Designing a minibinder against a helix-turn-helix transcriptional regulator

The target, a helix-turn-helix transcriptional regulator from Pseudomonadota: MDTAECTGDKPCPLRELLSRLGDKWSLLTIMALAKAGENPCRFSELMRNINGISQRMLTTTLRHLERDGVISRRVYAEVPPRVEYALTERGRSLLIPVKSLVTWVEGNWPEIEKARNAFDASQ

The starting binder, 67 residues long: NLEKLDDTDLAYLIALKDLKDDYKFDKEEKEKLESILKLIDNEPDAKIAVKIAKKAYKEFFEIIKNQ

Co-folded model of the target and the binder:
């Protein structure tokens, strides 16, 4: 990531967004919602699809993504109520760079792992 | 406080909180709703919090269902 576009004196949108999306749960949540296609997801579906996430962490993550307009939360005021989550149009546009990152990781992970093992062996 | 709640339990908590902002209530109703939400926030037992939220949601739902 090129930090030359950020100054120390001004808010930097990239730095702001990264501080909110910088944890792994935000990207994994976006990917889980993308996997559902056009179908909205309930909380339990997301919990099942994001290995290792706690309810507290998913709650926090969903709140942050909703605040940034990346996901929408839909509450059906019925009895019993129903709550569903989906990517917004903005959230879907974010999939393009996210999928590129995933592709890069998948393509490079074997060599990254080799480098990590060599480093650890030399320590 | 949100540990092993199912989708319906979580929906009651979320939906009750959203009612305050999404619907019209008079001053007295709004104060009552805020008081209940504070009680829920302070409740350490998630299942007790859900029980409170479910009862409150049904009560306030009767107010809003014609809006």
């Amino acid at each position: 990531m090129d930090t030359a576009e950020c100054t120390g004196d001004k808010p930097c949108p990239l730095r702001e967004l990264l501080s909110r999306l910088g944890d792994k749960w935000s990207l994994l949540t976006i990917m889980a919602l993308a996997k559902a296609g056009e179908n909205p997801c309930r909380f339990s579906e997301l919990m099942r699809n994001i290995n290792g996430i706690s309810q507290r962490m998913l709650t926090t993550t969903l709140r942050h993504l909703e605040r940034d307009g990346v996901i929408s939360r839909r509450v059906y005021a019925e009895v019993p109520p129903r709550v569903e989550y989906a990517l917004t149009e903005r959230g879907r546009s974010l999939l393009i760079p996210v999928k590129s990152l995933v592709t890069w990781v998948e393509g490079n992970w074997p060599e990254i792992e080799k480098a990590r093992n060599a480093f650890d062996a030399s320590q | 406080n949100l540990e092993k709640l199912d989708d319906t339990d979580l929906a009651y908590l979320i939906a009750l909180k959203d009612l305050k902002d999404d619907y019209k209530f008079d001053k007295e109703e709004k104060e009552k709703l805020e008081s209940i939400l504070k009680l829920i926030d302070n409740e350490p037992d998630a299942k007790i919090a859900v029980k409170i939220a479910k009862k409150a949601y049904k009560e306030f739902f009767e107010i809003i269902k014609n809006q």

The site on the target includes helical residues such as Phe43 and Ser44, strand residues such as Arg73, Val75 and Val83, and a loop from Ala77 to Pro81. The binder meets it mainly with its first and third helices. Every structure and outcome here is computed, and none rests on a binding measurement. Each trial mutates the current lead, the best design so far, and is compared with it.

What does Asp7→Asn + Ile14→Val + Ile64→Val do in trial 1? Binder Asp7 lies against target Arg42 and hydrogen-bonds to the Phe43 backbone and to Ser44. Binder Ile14 rests on target Arg73 and Val83, while Ile64 grazes target Ala77.

Result: The calculation strongly disfavors the set and finds no reliable binding position. Losing the aspartate's charge or trimming Ile14 could be responsible, but the effects cannot be separated.

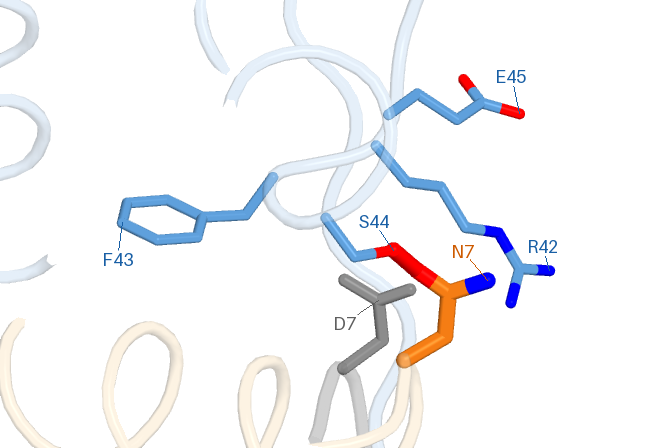
Asp7→Asn beside target Arg42, Phe43 and Ser44, with the old side chain gray, the new one orange and target residues blue. In every panel, a dashed line is a polar contact in that particular model; a bond that most other predictions lack is treated as absent in the text.

How does Ala15→Arg fare in trial 2? This first-helix alanine sits against target Pro81.

Result: It is predicted to be very damaging, and the binder cannot be placed with confidence. A long, charged side chain probably cannot fit where a methyl group meets the proline ring.

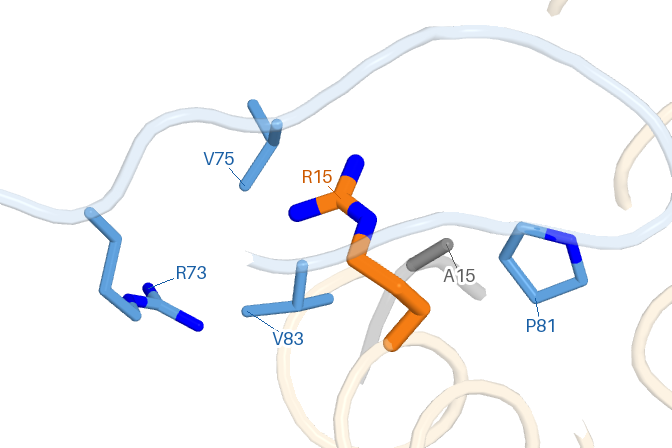
Ala15→Arg with target Arg73, Val75, Pro81 and Val83.

Trial 3 combines Leu10→Glu + Ile14→Met + Ile64→Met; what follows? Binder Leu10 leans on target Phe43, Ile14 on target Arg73 and Val83, and Ile64 only lightly on target Ala77.

Result: The design ranks far lower, with no dependable model of the complex. A carboxylate is a poor partner for a phenyl ring, which makes Glu10 a suspect, though no more than that.

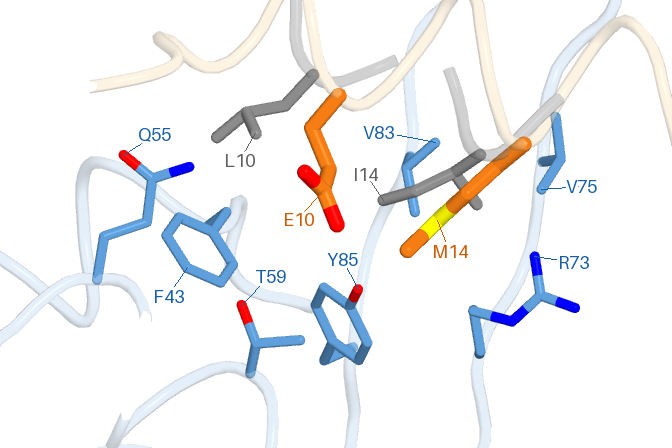
Leu10→Glu and Ile14→Met near target Phe43, Arg73 and Val83.

What about Leu2→Lys + Ala11→Ile + Phe61→Glu in trial 4? Binder Leu2 has no lasting contact, Ala11 touches target Pro81 and Arg82, and Phe61 covers target Ala77, Glu78 and Val79.

Result: These mutations are predicted to weaken binding greatly, leaving the placement uncertain. Ile11 may crowd the target, and Glu61 would replace a nonpolar surface with a negative charge near target Glu78.

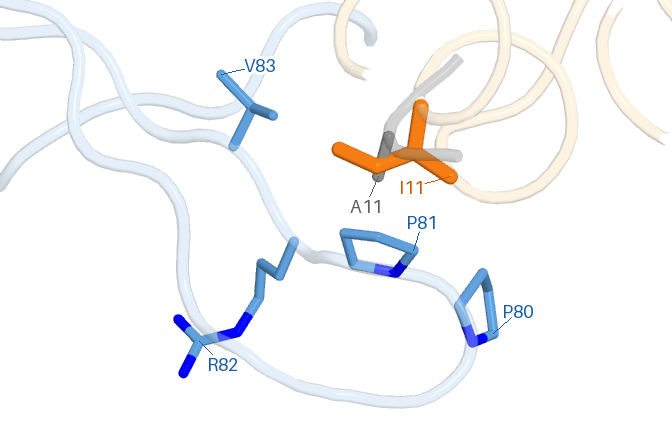
Ala11→Ile with target Pro80, Pro81, Arg82 and Val83.

What happens with Tyr57→Val in trial 5? From the third helix, the tyrosine hydrogen-bonds to the backbone of target Glu78 and lies against that residue and Pro81.

Result: The prediction is that this is severely harmful, and no trustworthy complex emerges. Valine has neither the hydroxyl nor the reach of tyrosine, so it probably gives up both the bond and the packing.

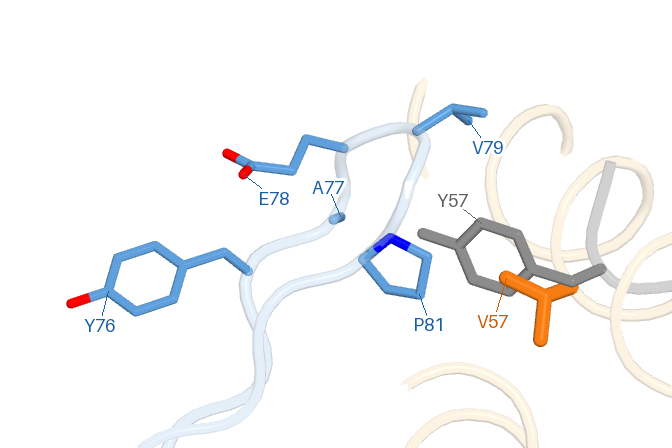
Tyr57→Val facing target Glu78, Val79 and Pro81.

Where does Leu10→Phe + Tyr12→Phe + Ile64→Ser land in trial 6? Binder Leu10 contacts target Phe43, Tyr12 meets target Pro80 and Pro81, and Ile64 brushes target Ala77.

Result: It ranks lower than the current lead. Both phenylalanines keep the partners of the residues they replace, and Ser64 makes no lasting contact. Such small differences do not explain the drop.

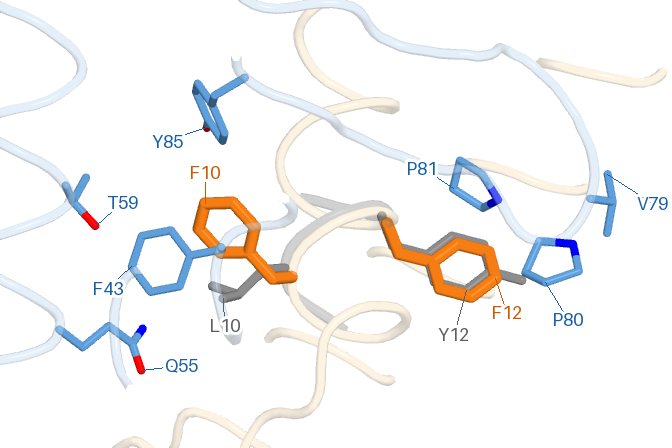
Leu10→Phe and Tyr12→Phe with target Phe43, Pro80 and Pro81.

What does the calculation make of Ala11→Ile + Ala15→Ser + Phe61→Lys in trial 7? Both binder alanines touch target Pro81, Ala11 also reaches Arg82, and binder Phe61 lies along target Ala77 to Val79.

Result: The combination is heavily disfavored, with no credible bound arrangement. Added bulk at 11, added polarity at 15 and the lost ring at 61 could each disturb the fit around the target loop.

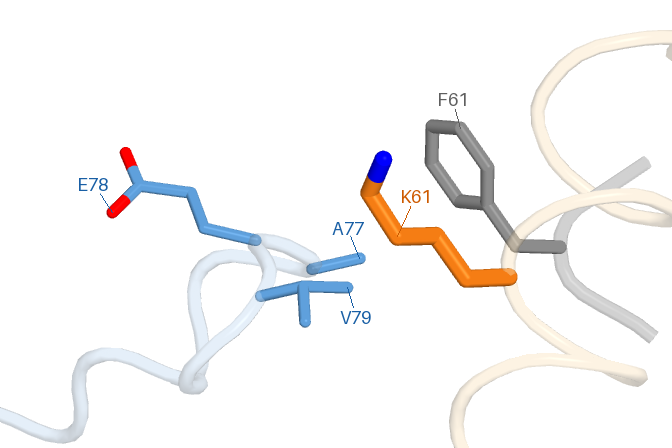
Phe61→Lys beside target Ala77, Glu78 and Val79.

Trial 8 brings Leu10→Tyr + Ala11→Leu + Tyr23→Trp; how does it compare? Binder Leu10 meets target Phe43, Ala11 meets target Pro81 and Arg82, and Tyr23, in a binder loop, skims target Ala77.

Result: Binding is predicted to weaken sharply, and the binder finds no convincing position. All three side chains grow, so crowding is plausible, but its source is unresolved.

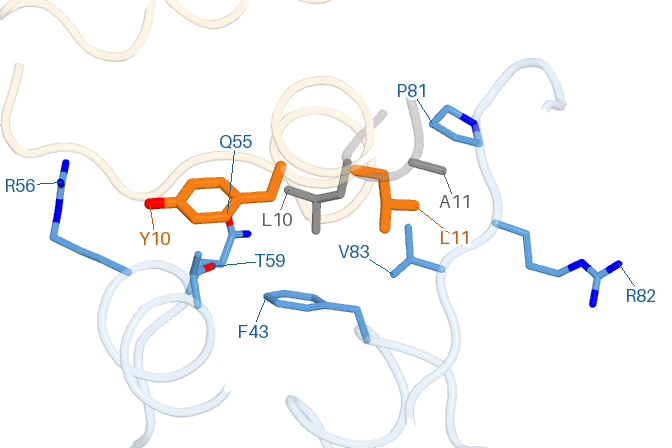
Leu10→Tyr and Ala11→Leu near target Phe43, Pro81 and Arg82.

What comes of Leu2→Arg + Ala11→Leu + Tyr23→Lys in trial 9? Binder Leu2 is largely free of the target, Ala11 sits on target Pro81 and Arg82, and Tyr23 just reaches target Ala77.

Result: This design ranks far lower, again without a reliable complex. Every set that enlarges Ala11 has fared this way, which suggests a tight space without yet isolating the cause.

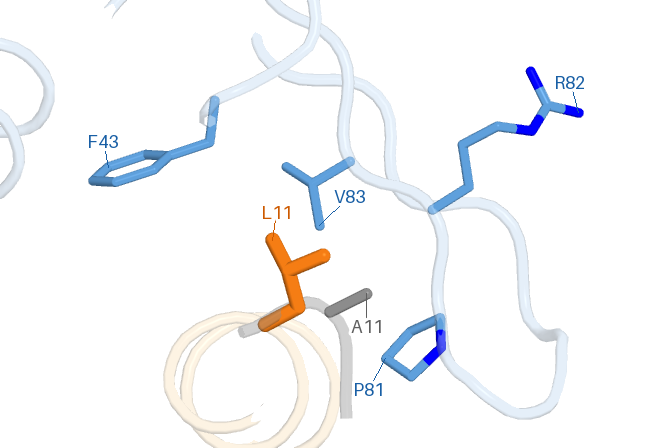
Ala11→Leu with target Phe43, Pro81, Arg82 and Val83.

What does Ile64→Val do alone in trial 10? The isoleucine, late in the third helix, makes only glancing contact with target Ala77.

Result: It is predicted to be harmless but no improvement, so the starting design remains the current lead. Val64 has no lasting contact, and the old one apparently contributes little. That points to position 7 or 14 as the trouble in trial 1.

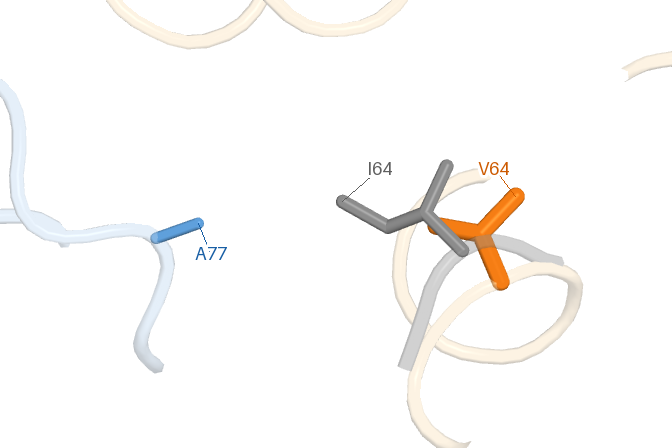
Ile64→Val near target Ala77.

How does Asp18→Asn + Leu19→Ile + Lys58→Leu fare in trial 11? Binder Asp18 forms a salt bridge with target Arg73, Leu19 has no stable contact, and Lys58 lies on target Val79.

Result: The calculation favors this design, and all three mutations are carried forward in a new current lead. Asn18 gives up the salt bridge and rests on target Val75, Ile19 still has no stable contact, and Leu58 stays on target Val79. Binder Tyr23 settles onto target Ala77, while Ala11 loses target Arg82. Leucine may suit the nonpolar valine better than lysine does, but the credit belongs to the set.

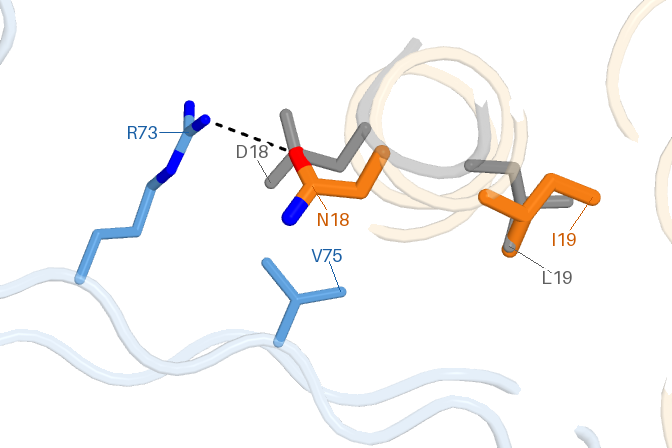
Asp18→Asn and Leu19→Ile with target Arg73 and Val75.

What is the effect of Ala11→Phe in trial 12? In the current lead, this alanine touches target Pro81.

Result: The mutation is predicted to be highly damaging. The ring reaches target Phe43, Pro81 and Val83, while binder Asp7 loses its packing against target Arg42. More contact need not mean a better fit, and the ring probably wedges the first helix out of its preferred seat.

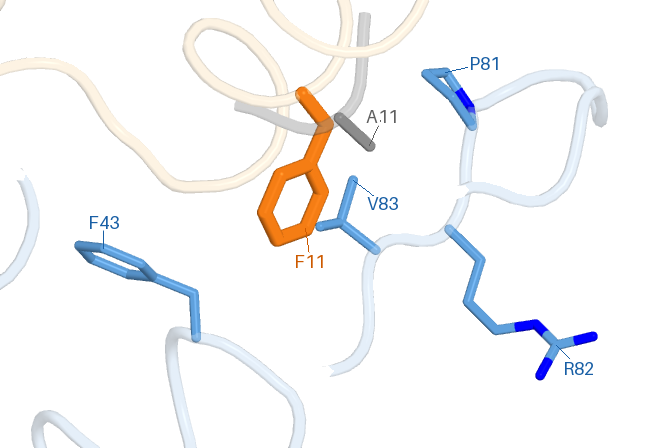
Ala11→Phe among target Phe43, Pro81 and Val83.

And Glu3→Leu + Asp7→Gln + Phe61→Leu in trial 13? Binder Glu3 grazes target Gln55. Binder Asp7 pairs with the charge of target Arg42 and hydrogen-bonds to Ser44 and the Phe43 backbone, while binder Phe61 covers target Glu78 and Val79.

Result: The set is predicted to be harmful. Leu3 has no lasting contact, Gln7 merely touches target Ser44, and Leu61 meets only target Ala77. Binder Asp21 also ends up near the like charge of target Glu66. The lost polar bonds at 7 are a likely cost, though not an isolated one.

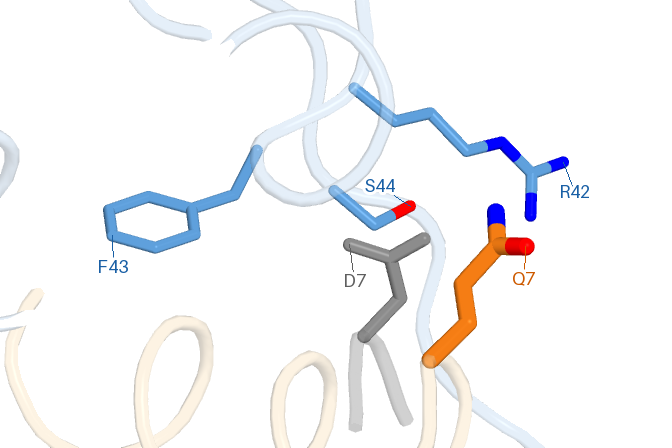
Asp7→Gln beside target Arg42, Phe43 and Ser44.

What does Leu10→Ala bring in trial 14? The leucine sits against the ring of target Phe43.

Result: The design ranks lower. Ala10 makes no stable contact, presumably because it is too short to cover the ring, so the leucine's nonpolar packing appears to matter.

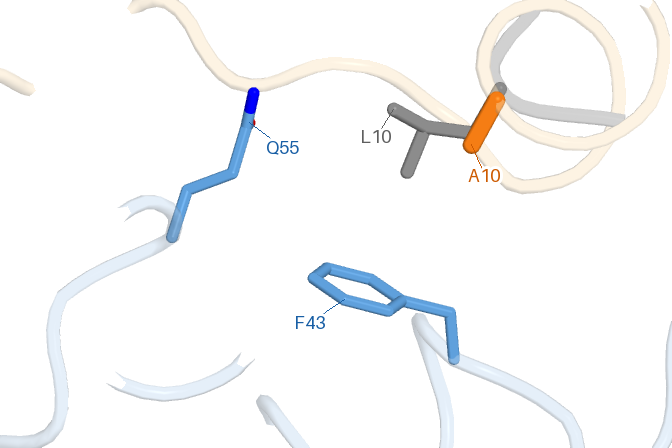
Leu10→Ala with target Phe43 and Gln55.

How does Ile14→Met perform alone in trial 15? The isoleucine lies against target Arg73 and Val83.

Result: It is predicted to strengthen binding, and Met14 joins the current lead. It keeps target Val83 and trades Arg73 for Phe43, probably because an unbranched, flexible chain can span the two nonpolar residues. Binder Asp7 gains a salt bridge with target Arg48, Leu10 reaches target Ser44, and Asn18 meets target Arg73. In exchange, Asp7 loses target Arg42 and the Ser44 backbone, and binder Leu5 loses its backbone hydrogen bond to target Gln55. In hindsight, Met14 is unlikely to be the main problem in trial 3.

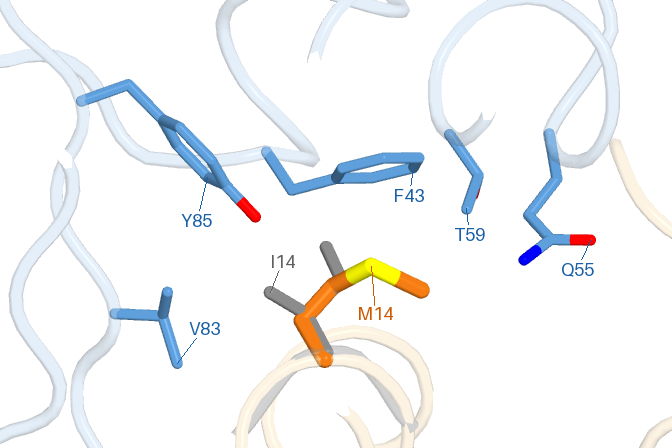
Ile14→Met near target Phe43 and Val83, with the old binder overlaid on the new pose.

With Met14 in place, what does Ala11→Ile do in trial 16? The alanine still rests on target Pro81.

Result: The calculation strongly disfavors it. Ile11 touches target Pro81 and Val83, but binder Thr8 loses target Pro80, Leu10 loses target Ser44, and Met14 loses target Val83. As with phenylalanine, the extra bulk seems to make contacts at its neighbors' expense.

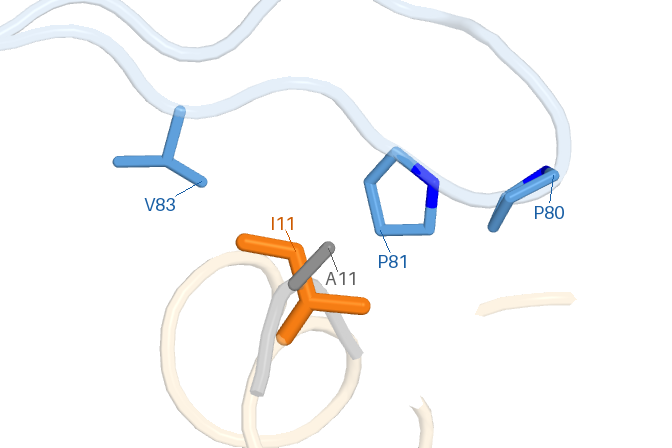
Ala11→Ile with target Pro80, Pro81 and Val83.

What follows from Asp7→Gln + Asn18→Gln + Tyr23→Val in trial 17? Binder Asp7 bonds to target Ser44 and Arg48, and Asn18 hydrogen-bonds to target Arg73. Binder Tyr23 now lies on target Val75 and Ala77 and hydrogen-bonds to their backbone.

Result: A large weakening of binding is predicted, and the binder shifts on the target. Gln7 touches target Phe43, Gln18 touches target Val75, and Val23 loses contact. Binder Asp21 and Asp22 also lose their salt bridges to target Arg73. Removing several polar anchors at once probably lets the binder slide.

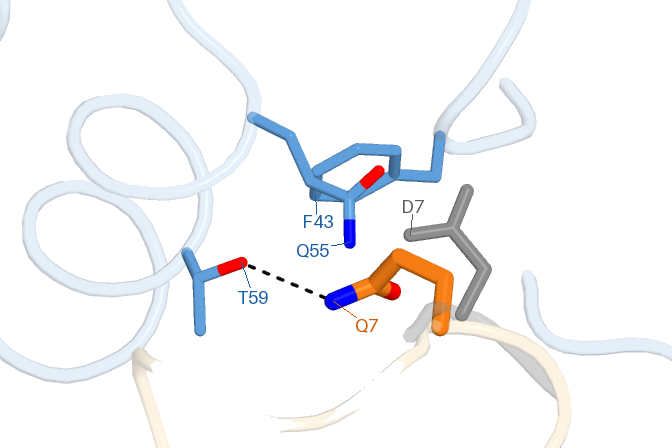
Asp7→Gln near target Phe43, Gln55 and Thr59, with the old binder overlaid on the new pose.

How does Glu3→Leu + Lys17→Met + Asp22→Gln compare in trial 18? Binder Glu3 and Lys17 brush target Ser54 and Gln55, respectively. Binder Asp22 forms a salt bridge with target Arg73 and a hydrogen bond to the Val75 backbone.

Result: The design ranks lower and is set aside. Leu3 has no stable contact, and Met17 only skims target Thr59 and Arg63. Gln22 keeps the backbone bond and touches target Arg74 and Val75, but cannot form the salt bridge. Binder Asn18 gains a backbone hydrogen bond with target Arg73, while Tyr23 loses target Ala77. The missing charge and the loosened tyrosine may account for the decline.

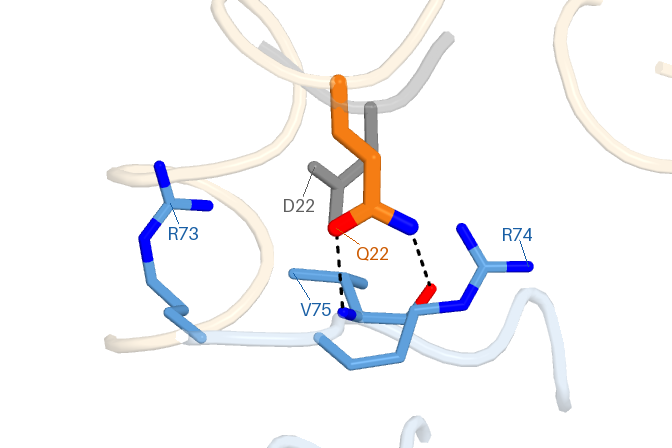
Asp22→Gln beside target Arg73, Arg74 and Val75.

The best design overall comes from trial 15 and carries Ile14→Met + Asp18→Asn + Leu19→Ile + Lys58→Leu. It ranks far higher than the start, and its interface is predicted with confidence.

Its sequence: NLEKLDDTDLAYLMALKNIKDDYKFDKEEKEKLESILKLIDNEPDAKIAVKIAKKAYLEFFEIIKNQ

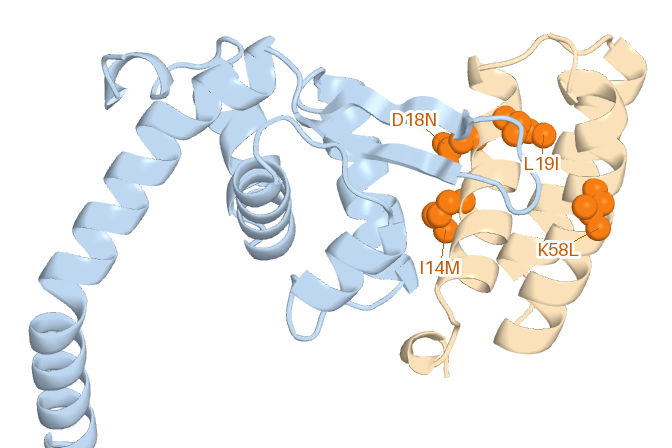
The whole final complex, with the target pale blue, the binder pale orange and the side chains that differ from the start as orange spheres.

What, then, does this target want from a binder? The predictions favor a close fit around target Pro80 and Pro81, with small alanines at binder positions 11 and 15 and tyrosines at 12 and 57, the latter bonding to the backbone of target Glu78. They favor nonpolar cover nearby: binder Leu10 on target Phe43, and Met14 spanning target Phe43 and Val83. Binder Ile19 on target Val75, and Leu58 and Phe61 on the target loop, extend that cover, though none is tested alone.

Polar anchors complete the favored design, on evidence from combined mutations and modelled contacts. Binder Asp7 holds target Ser44 and Arg48, binder Asn18, Asp21 and Asp22 gather around target Arg73, and binder Tyr23 bonds to the backbone of target Val75 and Ala77. Binder position 64 tolerates a smaller valine. The predictions argue against bulk at binder position 11, arginine at 15 and short side chains at 10 or 57, and more tentatively against removing the charge at 7 or 22 or the ring at 23 or 61.